A tryptophan on a helix near the end of the chain marks this site, which also offers methionines, a few charged side chains and stretches of loop. The target is a DUF3572 domain-containing protein from Pseudorhodoplanes sp., and the binder is a nanobody.

Target sequence: MLLGDLIARFDDAAVATETLMSLQDIALTNQVREAAARQDLTPGELASMAVRMFADTASDEEWVTAIGQMARTPEPGLELLRRSLIWMLAPHPAGCA

Starting nanobody: QVQLQESGGGLVQAGGSLRLSCAASGQTSSIAVMGWFRQAPGKEREFVALIFLKYGFTYYADSVQGRFTISRDNAETTVYLQMNSLKPEDTAVYYCAAKDKGSPYDESSYNYWGQGTQVTVSS

A model of the two together, with the target as the first chain:
Amino acid sequence: MLLGDLIARFDDAAVATETLMSLQDIALTNQVREAAARQDLTPGELASMAVRMFADTASDEEWVTAIGQMARTPEPGLELLRRSLIWMLAPHPAGCA
Amino acid sequence: QVQLQESGGGLVQAGGSLRLSCAASGQTSSIAVMGWFRQAPGKEREFVALIFLKYGFTYYADSVQGRFTISRDNAETTVYLQMNSLKPEDTAVYYCAAKDKGSPYDESSYNYWGQGTQVTVSS
Repeated sequence: MLLGDLIARFDDAAVATETLMSLQDIALTNQVREAAARQDLTPGELASMAVRMFADTASDEEWVTAIGQMARTPEPGLELLRRSLIWMLAPHPAGCA
Repeated sequence: QVQLQESGGGLVQAGGSLRLSCAASGQTSSIAVMGWFRQAPGKEREFVALIFLKYGFTYYADSVQGRFTISRDNAETTVYLQMNSLKPEDTAVYYCAAKDKGSPYDESSYNYWGQGTQVTVSS
């Protein structure tokens, strides 16, 4: 599967929703829910936007890292979504130490 | 090749409102993110708010969430910061910043900076 095809699959909010539910990261999922509510979006719509925003705006270095990690997992879509959400949502996703 | 110009700072009583503007000029078509940072005397500069120009996605520091609103002019590369319910701890120099690529929250990755505008909130 080409990288562009993988990114394009996330344009489908149902795919984004299913992938988001597969993250098994309660803190990140709560951040997504809160951010989606503030943007008047569903969590799946926010997740879809995050992937597209990462694809459009991530630096070359961020992309090289993301591609490398995606190649090391059987679920490259899950890795892409996780990175896109962390990249978009917060410098401190878990709150203060 | 991008210049940022802030305006709208000033003195206001606690509970009041101010609206800051940041106009970008030059080669603005590559700008993906615009945002606001602030620096109070003796403190490090801190993130306030950002907007992804193409998507309209906004994000706010916890300290201003619900009180400040960042927005953009659809026809121009201009962003605004509406600051409501101002508190003395909001007193700072407010800087507009813009970037082409990279993490939206990393201050060091912002390519373009305005000169800053002073906001002073008296109690």

At the outset, the nanobody's CDR2 lays F52, Y55 and F57 across a surface that includes the target's M49, M53, M88 and that tryptophan, W87. CDR3 runs from target T57 and E62 past W87 to the loop at A90 and P91. All structures and effects given here are computed predictions, and real binding may differ.

The mutation S103→Y, in CDR3, is predicted to improve binding. The serine hydrogen-bonds to target E62 through its backbone. Tyrosine keeps that bond, rests against W87 and adds a hydrogen bond to the backbone of target A90, so the gain probably comes from reaching surface that serine cannot. This mutant becomes the parent, the design on which further mutations are made and judged.

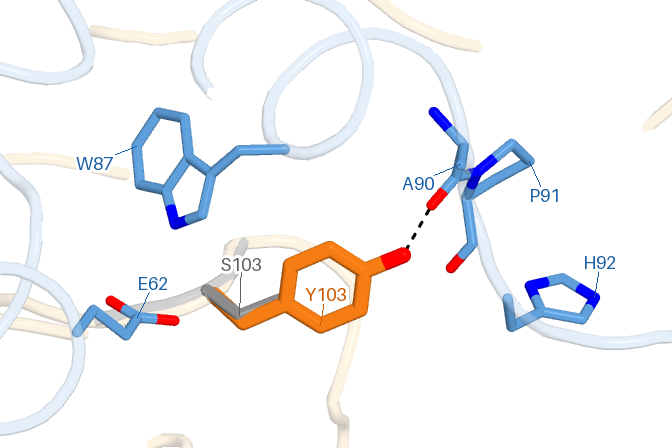
S103→Y, with the old side chain in gray, the new one in orange and target E62, W87, A90, P91 and H92 in blue. The close-ups each come from a single predicted structure, whose polar contacts are dashed; only those that persist from model to model count as bonds in the text.

With F57→Q in CDR2, predicted affinity falls sharply. The phenylalanine lies among target Q39, L46, M49, M53 and M88, whereas glutamine retains only M49. Nearby, the binder's T58 loses its backbone hydrogen bond to target Q39, and its Y55 parts from M49. A flexible, polar amide seems a poor substitute for a ring in this largely hydrophobic patch, and F57 stays.

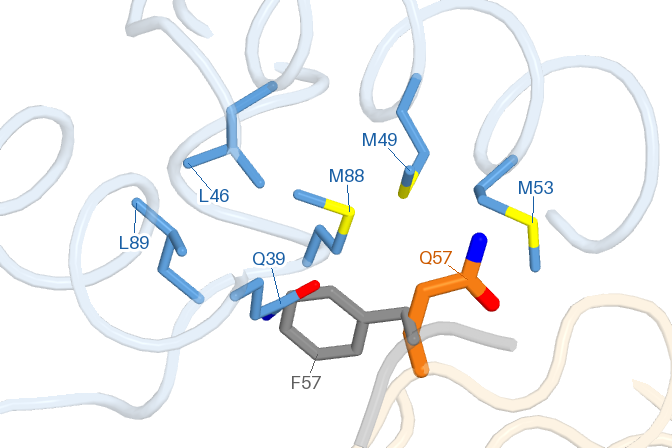
F57→Q among target Q39, L46, M49, M53, M88 and L89.

Y55→S, in the same loop, is expected to reduce affinity greatly. In the parent, the tyrosine covers target M49, R52 and M53 and hydrogen-bonds to D56 and the backbone of R52. Serine has a hydroxyl but is presumably too short to do the same. The mutant cannot be placed reliably on the target, so its contacts are unknown, and it is set aside.

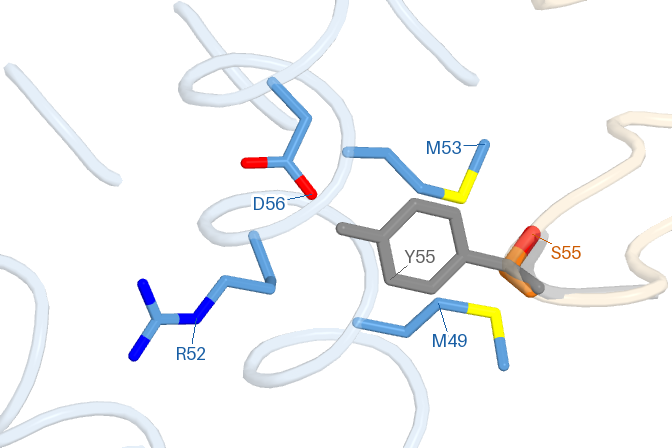
Y55→S laid onto the parent's pose, beside target M49, R52, M53 and D56.

Predicted binding is also much reduced by Y55→L. Leucine could in principle suit the target's methionines, but it has neither a flat ring nor a group for side-chain hydrogen bonds. Again the modelled arrangement is too uncertain to read. Together with serine, it suggests that neither a hydroxyl nor hydrophobic bulk alone can replace the tyrosine, which is retained.

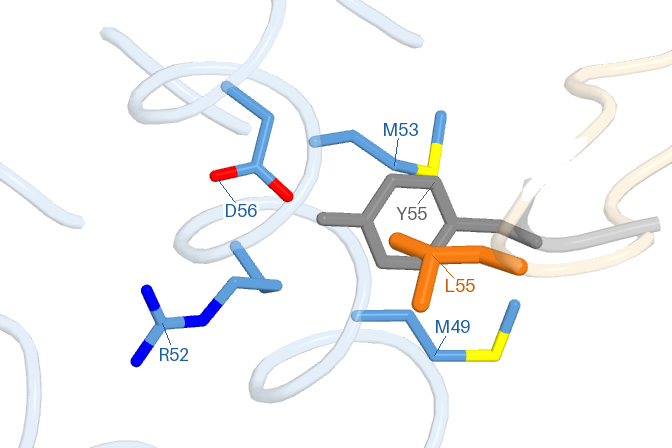
Y55→L with target M49, R52, M53 and D56.

In CDR3, P104→Y is predicted to impair binding. Proline sits against target W87, while tyrosine instead meets M88 and hydrogen-bonds to its backbone. The neighbouring binder residue Y103 loses both its W87 contact and its bond to A90, and binder Y59 leaves target P91. The new contacts apparently do not repay these losses, so the parent keeps its proline.

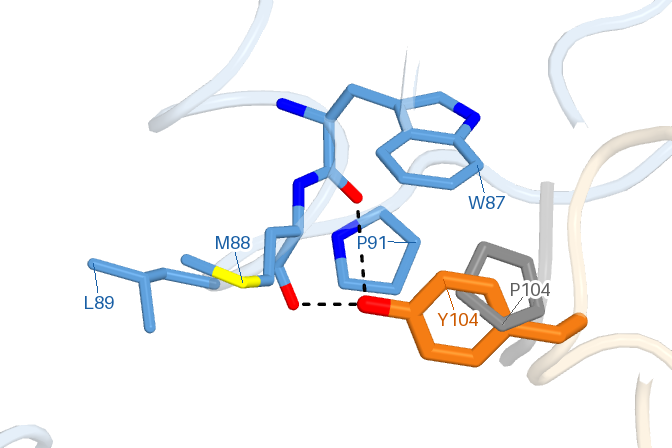
P104→Y near target W87, M88, L89 and P91.

Predicted affinity falls with Y105→F, one position along CDR3. The ring still touches target A90 and P91, but both the packing against M88 and the hydrogen bond to its backbone disappear. The hydroxyl is the only chemical difference and probably anchors the ring at the end of this target helix. Y105 is kept.

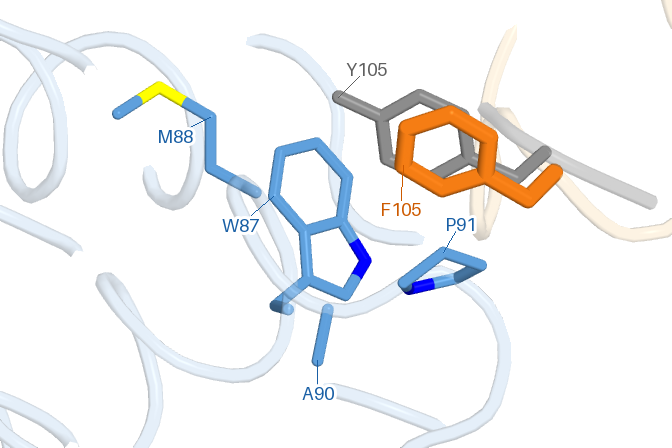
Y105→F alongside target W87, M88, A90 and P91.

The same exchange in CDR2, Y59→F, is expected to reduce affinity. Tyrosine leans on target P91, whereas phenylalanine contacts M88 instead. The parent shows no hydrogen bond from this hydroxyl to the target, so the cause of the penalty is unclear. The mutation is not adopted.

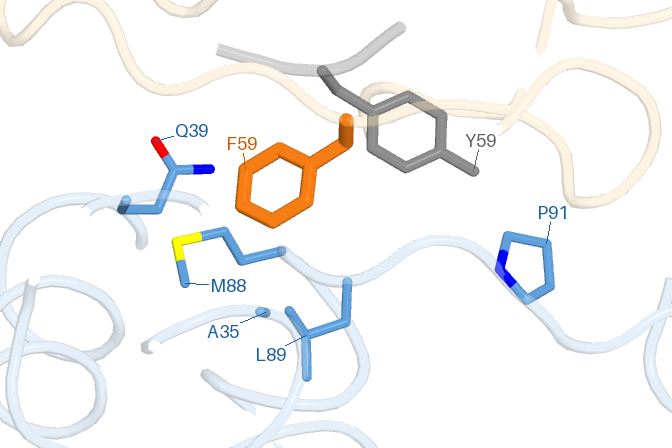
Y59→F with target A35, Q39, M88, L89 and P91.

With Y59→V, predicted binding is essentially unchanged. Valine gives up target P91 and finds no lasting contact in its place. The P91 contact therefore appears dispensable, and its loss alone cannot explain the phenylalanine result. With nothing gained, the parent retains Y59.

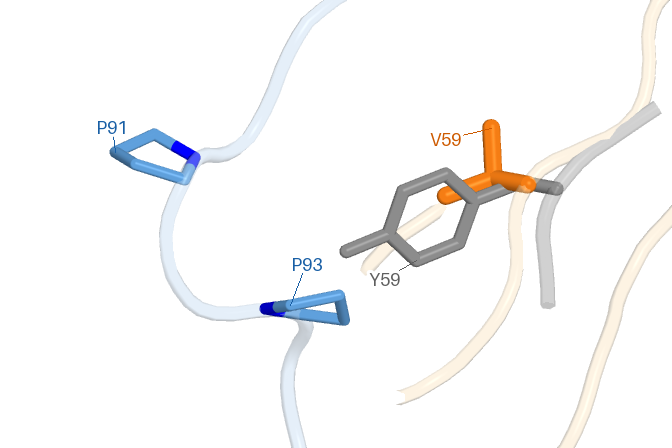
Y59→V shown with target P91 and P93.

The CDR2 mutation F57→V is predicted to impair binding severely. Valine holds on to target M49 and M53 but no longer packs against Q39, L46 or M88, and binder Y59 loses P91. Since valine is itself nonpolar, the patch seems to require breadth and reach as well as hydrophobicity. The parent stands.

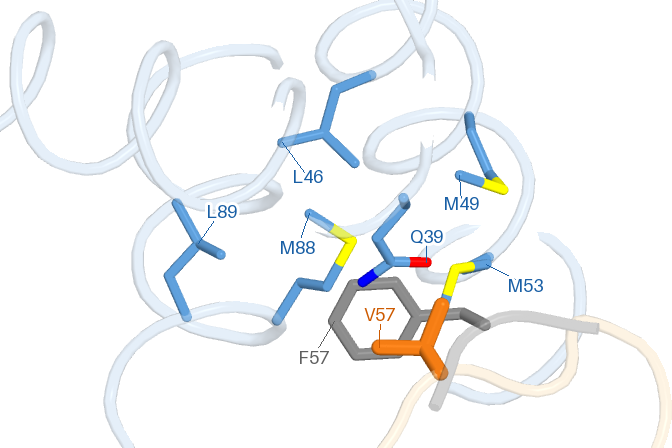
F57→V amid target Q39, L46, M49, M53, M88 and L89.

Predicted affinity falls steeply for F57→A as well. Of the ring's partners on the target, only M49 remains. Binder Y59 trades P91 for M88 and a hydrogen bond to Q39, while binder Y103 loses its bond to A90. Glutamine, valine and alanine all leave much of the patch uncovered, the likely common cause of their losses, and phenylalanine is carried forward.

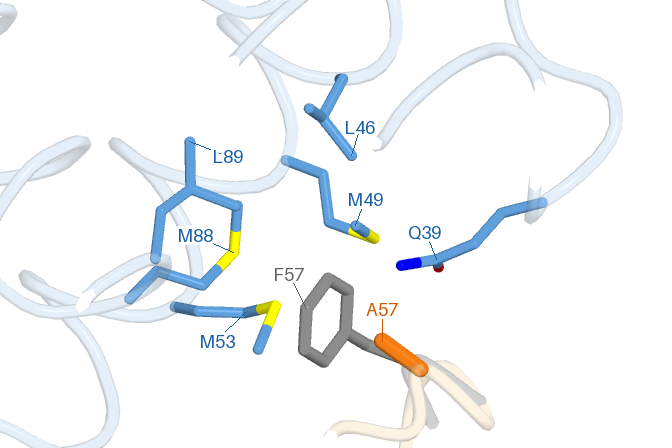
F57→A with target Q39, L46, M49, M53, M88 and L89.

K101→R, in CDR3, leaves predicted affinity about where it was. Arginine keeps the lysine's contact with target T57 and adds a hydrogen bond to the backbone of A58 and a salt bridge with D60. The cost of stripping water from charged groups and ordering a long side chain may cancel these additions. The parent keeps lysine.

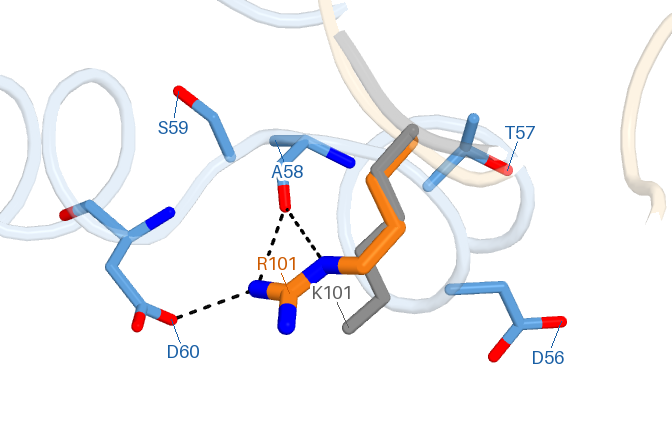
K101→R beside target D56, T57, A58, S59 and D60.

Predicted binding is reduced by F52→Y in CDR2. Either ring contacts target M53, T57 and W87, so the contacts do not account for the difference. One possibility is that the added hydroxyl enters a mostly nonpolar space without finding a partner. F52 remains.

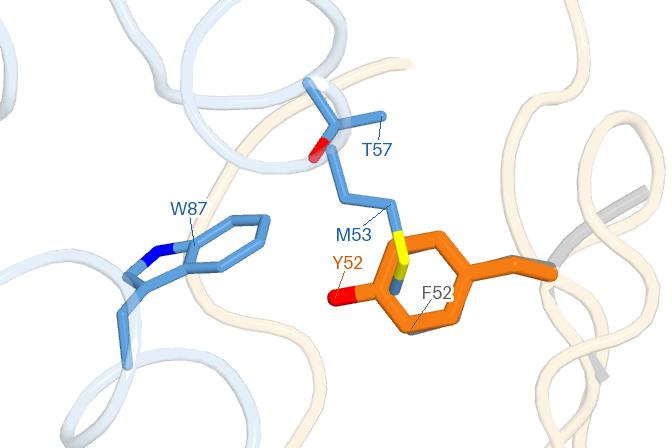
F52→Y against target M53, T57 and W87.

With K99→L, near the base of CDR3, predicted affinity rises. Lysine has no persistent contact with the target, and leucine only grazes T57. Binder Y103 even loses its backbone bond to target E62, and binder Y105 its contact with A90. Direct contacts thus offer little explanation, though leucine may support the loop better or remove an unfavourable charge. The parent is now S103→Y/K99→L.

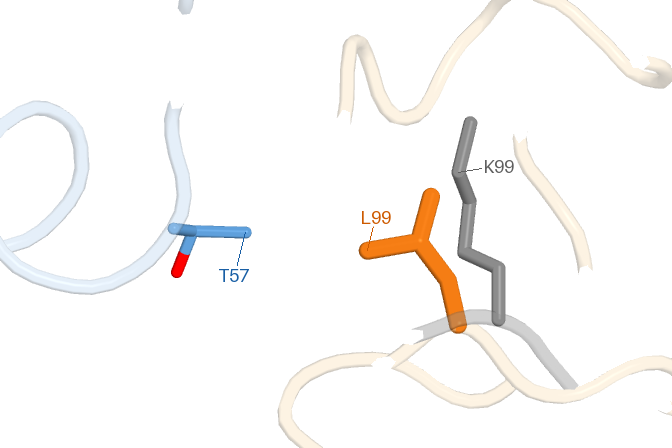
K99→L and target T57.

In CDR1, A32→K is expected to have little effect on affinity. Alanine and lysine both touch target T57, and the new charge finds no salt bridge. Elsewhere, binder Y105 regains target A90, while binder F57 and K101 lose, respectively, the contact with L89 and the bond to the D56 backbone that they make in this parent. The position seems to tolerate a longer side chain without profiting from it, and alanine stays.

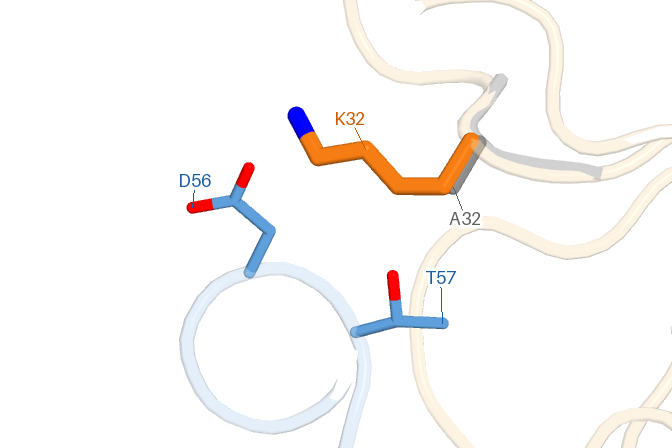
A32→K next to target D56 and T57.

Y105→F, now made in the CDR3 that carries L99, is again predicted to impair binding. The tyrosine's hydrogen bond to the target M88 backbone and its packing against M88 and P91 give way to contacts with A90 and P93. Binder F57 also loses L89. A similar result in two parents strengthens the inference that the hydroxyl positions this ring, and tyrosine is retained.

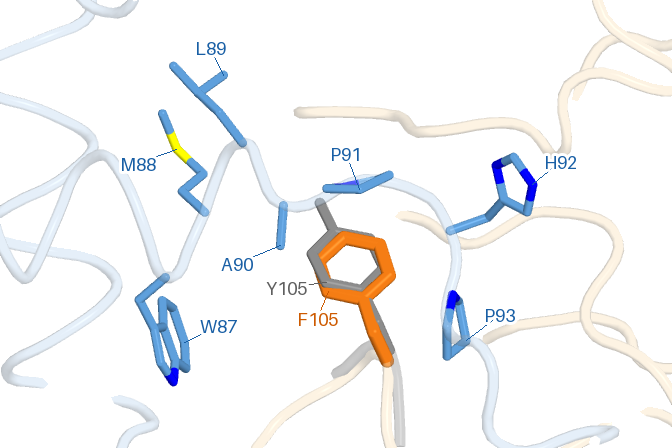
Y105→F with target W87, M88, L89, A90, P91, H92 and P93.

For P104→T in CDR3, predicted affinity falls a long way. Threonine loses the proline's contact with target W87 and forms no stable replacement. The nanobody shifts on the target, separating its F57 from L89, its Y59 from P91 and its K101 from the D56 backbone. As tyrosine here also disturbs other residues, proline probably both fits W87 and holds the loop in shape. The mutant is dropped.

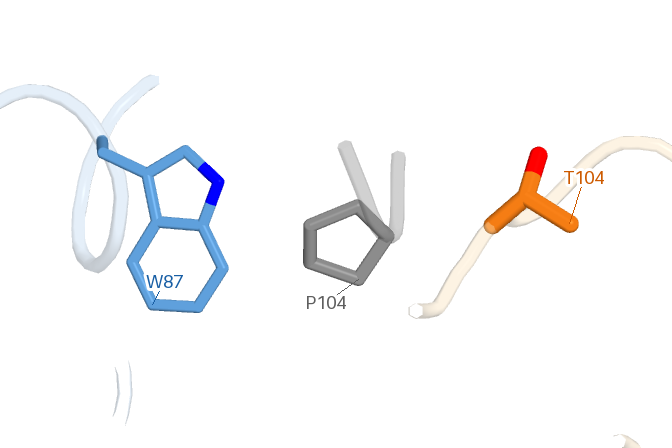
P104→T beside target W87.

The best design overall is S103→Y/K99→L, whose predicted binding is greatly improved over that of the starting nanobody.

Final nanobody: QVQLQESGGGLVQAGGSLRLSCAASGQTSSIAVMGWFRQAPGKEREFVALIFLKYGFTYYADSVQGRFTISRDNAETTVYLQMNSLKPEDTAVYYCAALDKGYPYDESSYNYWGQGTQVTVSS

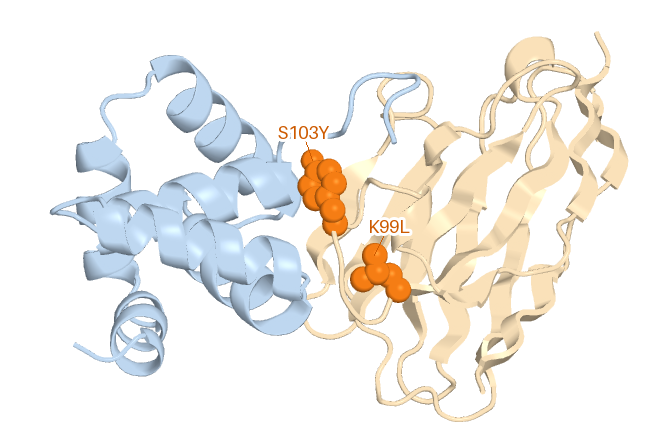
The whole final complex, with the target in pale blue, the binder in pale orange and the changed side chains, L99 and Y103, as orange spheres.

Against this target, the predictions favour a binder that covers the methionine-rich surface with aromatic rings from CDR2. Binder position 57 needs the breadth of phenylalanine, and position 55 a tyrosine that combines packing with a hydrogen bond to target D56. Position 52 does better with phenylalanine than with tyrosine. The binder's K54 salt bridge to D56 and its backbone bonds from T58 to Q39 and from G102 to T57 accompany this core, although no mutation tests them directly.

In CDR3, the favoured residues are tyrosine at 103 and proline at 104, both against target W87, with tyrosine at 105 bonding to the target M88 backbone. Leucine is preferred to lysine at 99, for reasons that may be indirect. The changes to avoid are smaller side chains at binder positions 55 and 57, replacement of the proline, and phenylalanine at 59 or 105. Lysine at 32, valine at 59 and arginine at 101 are tolerated but bring no predicted gain in affinity.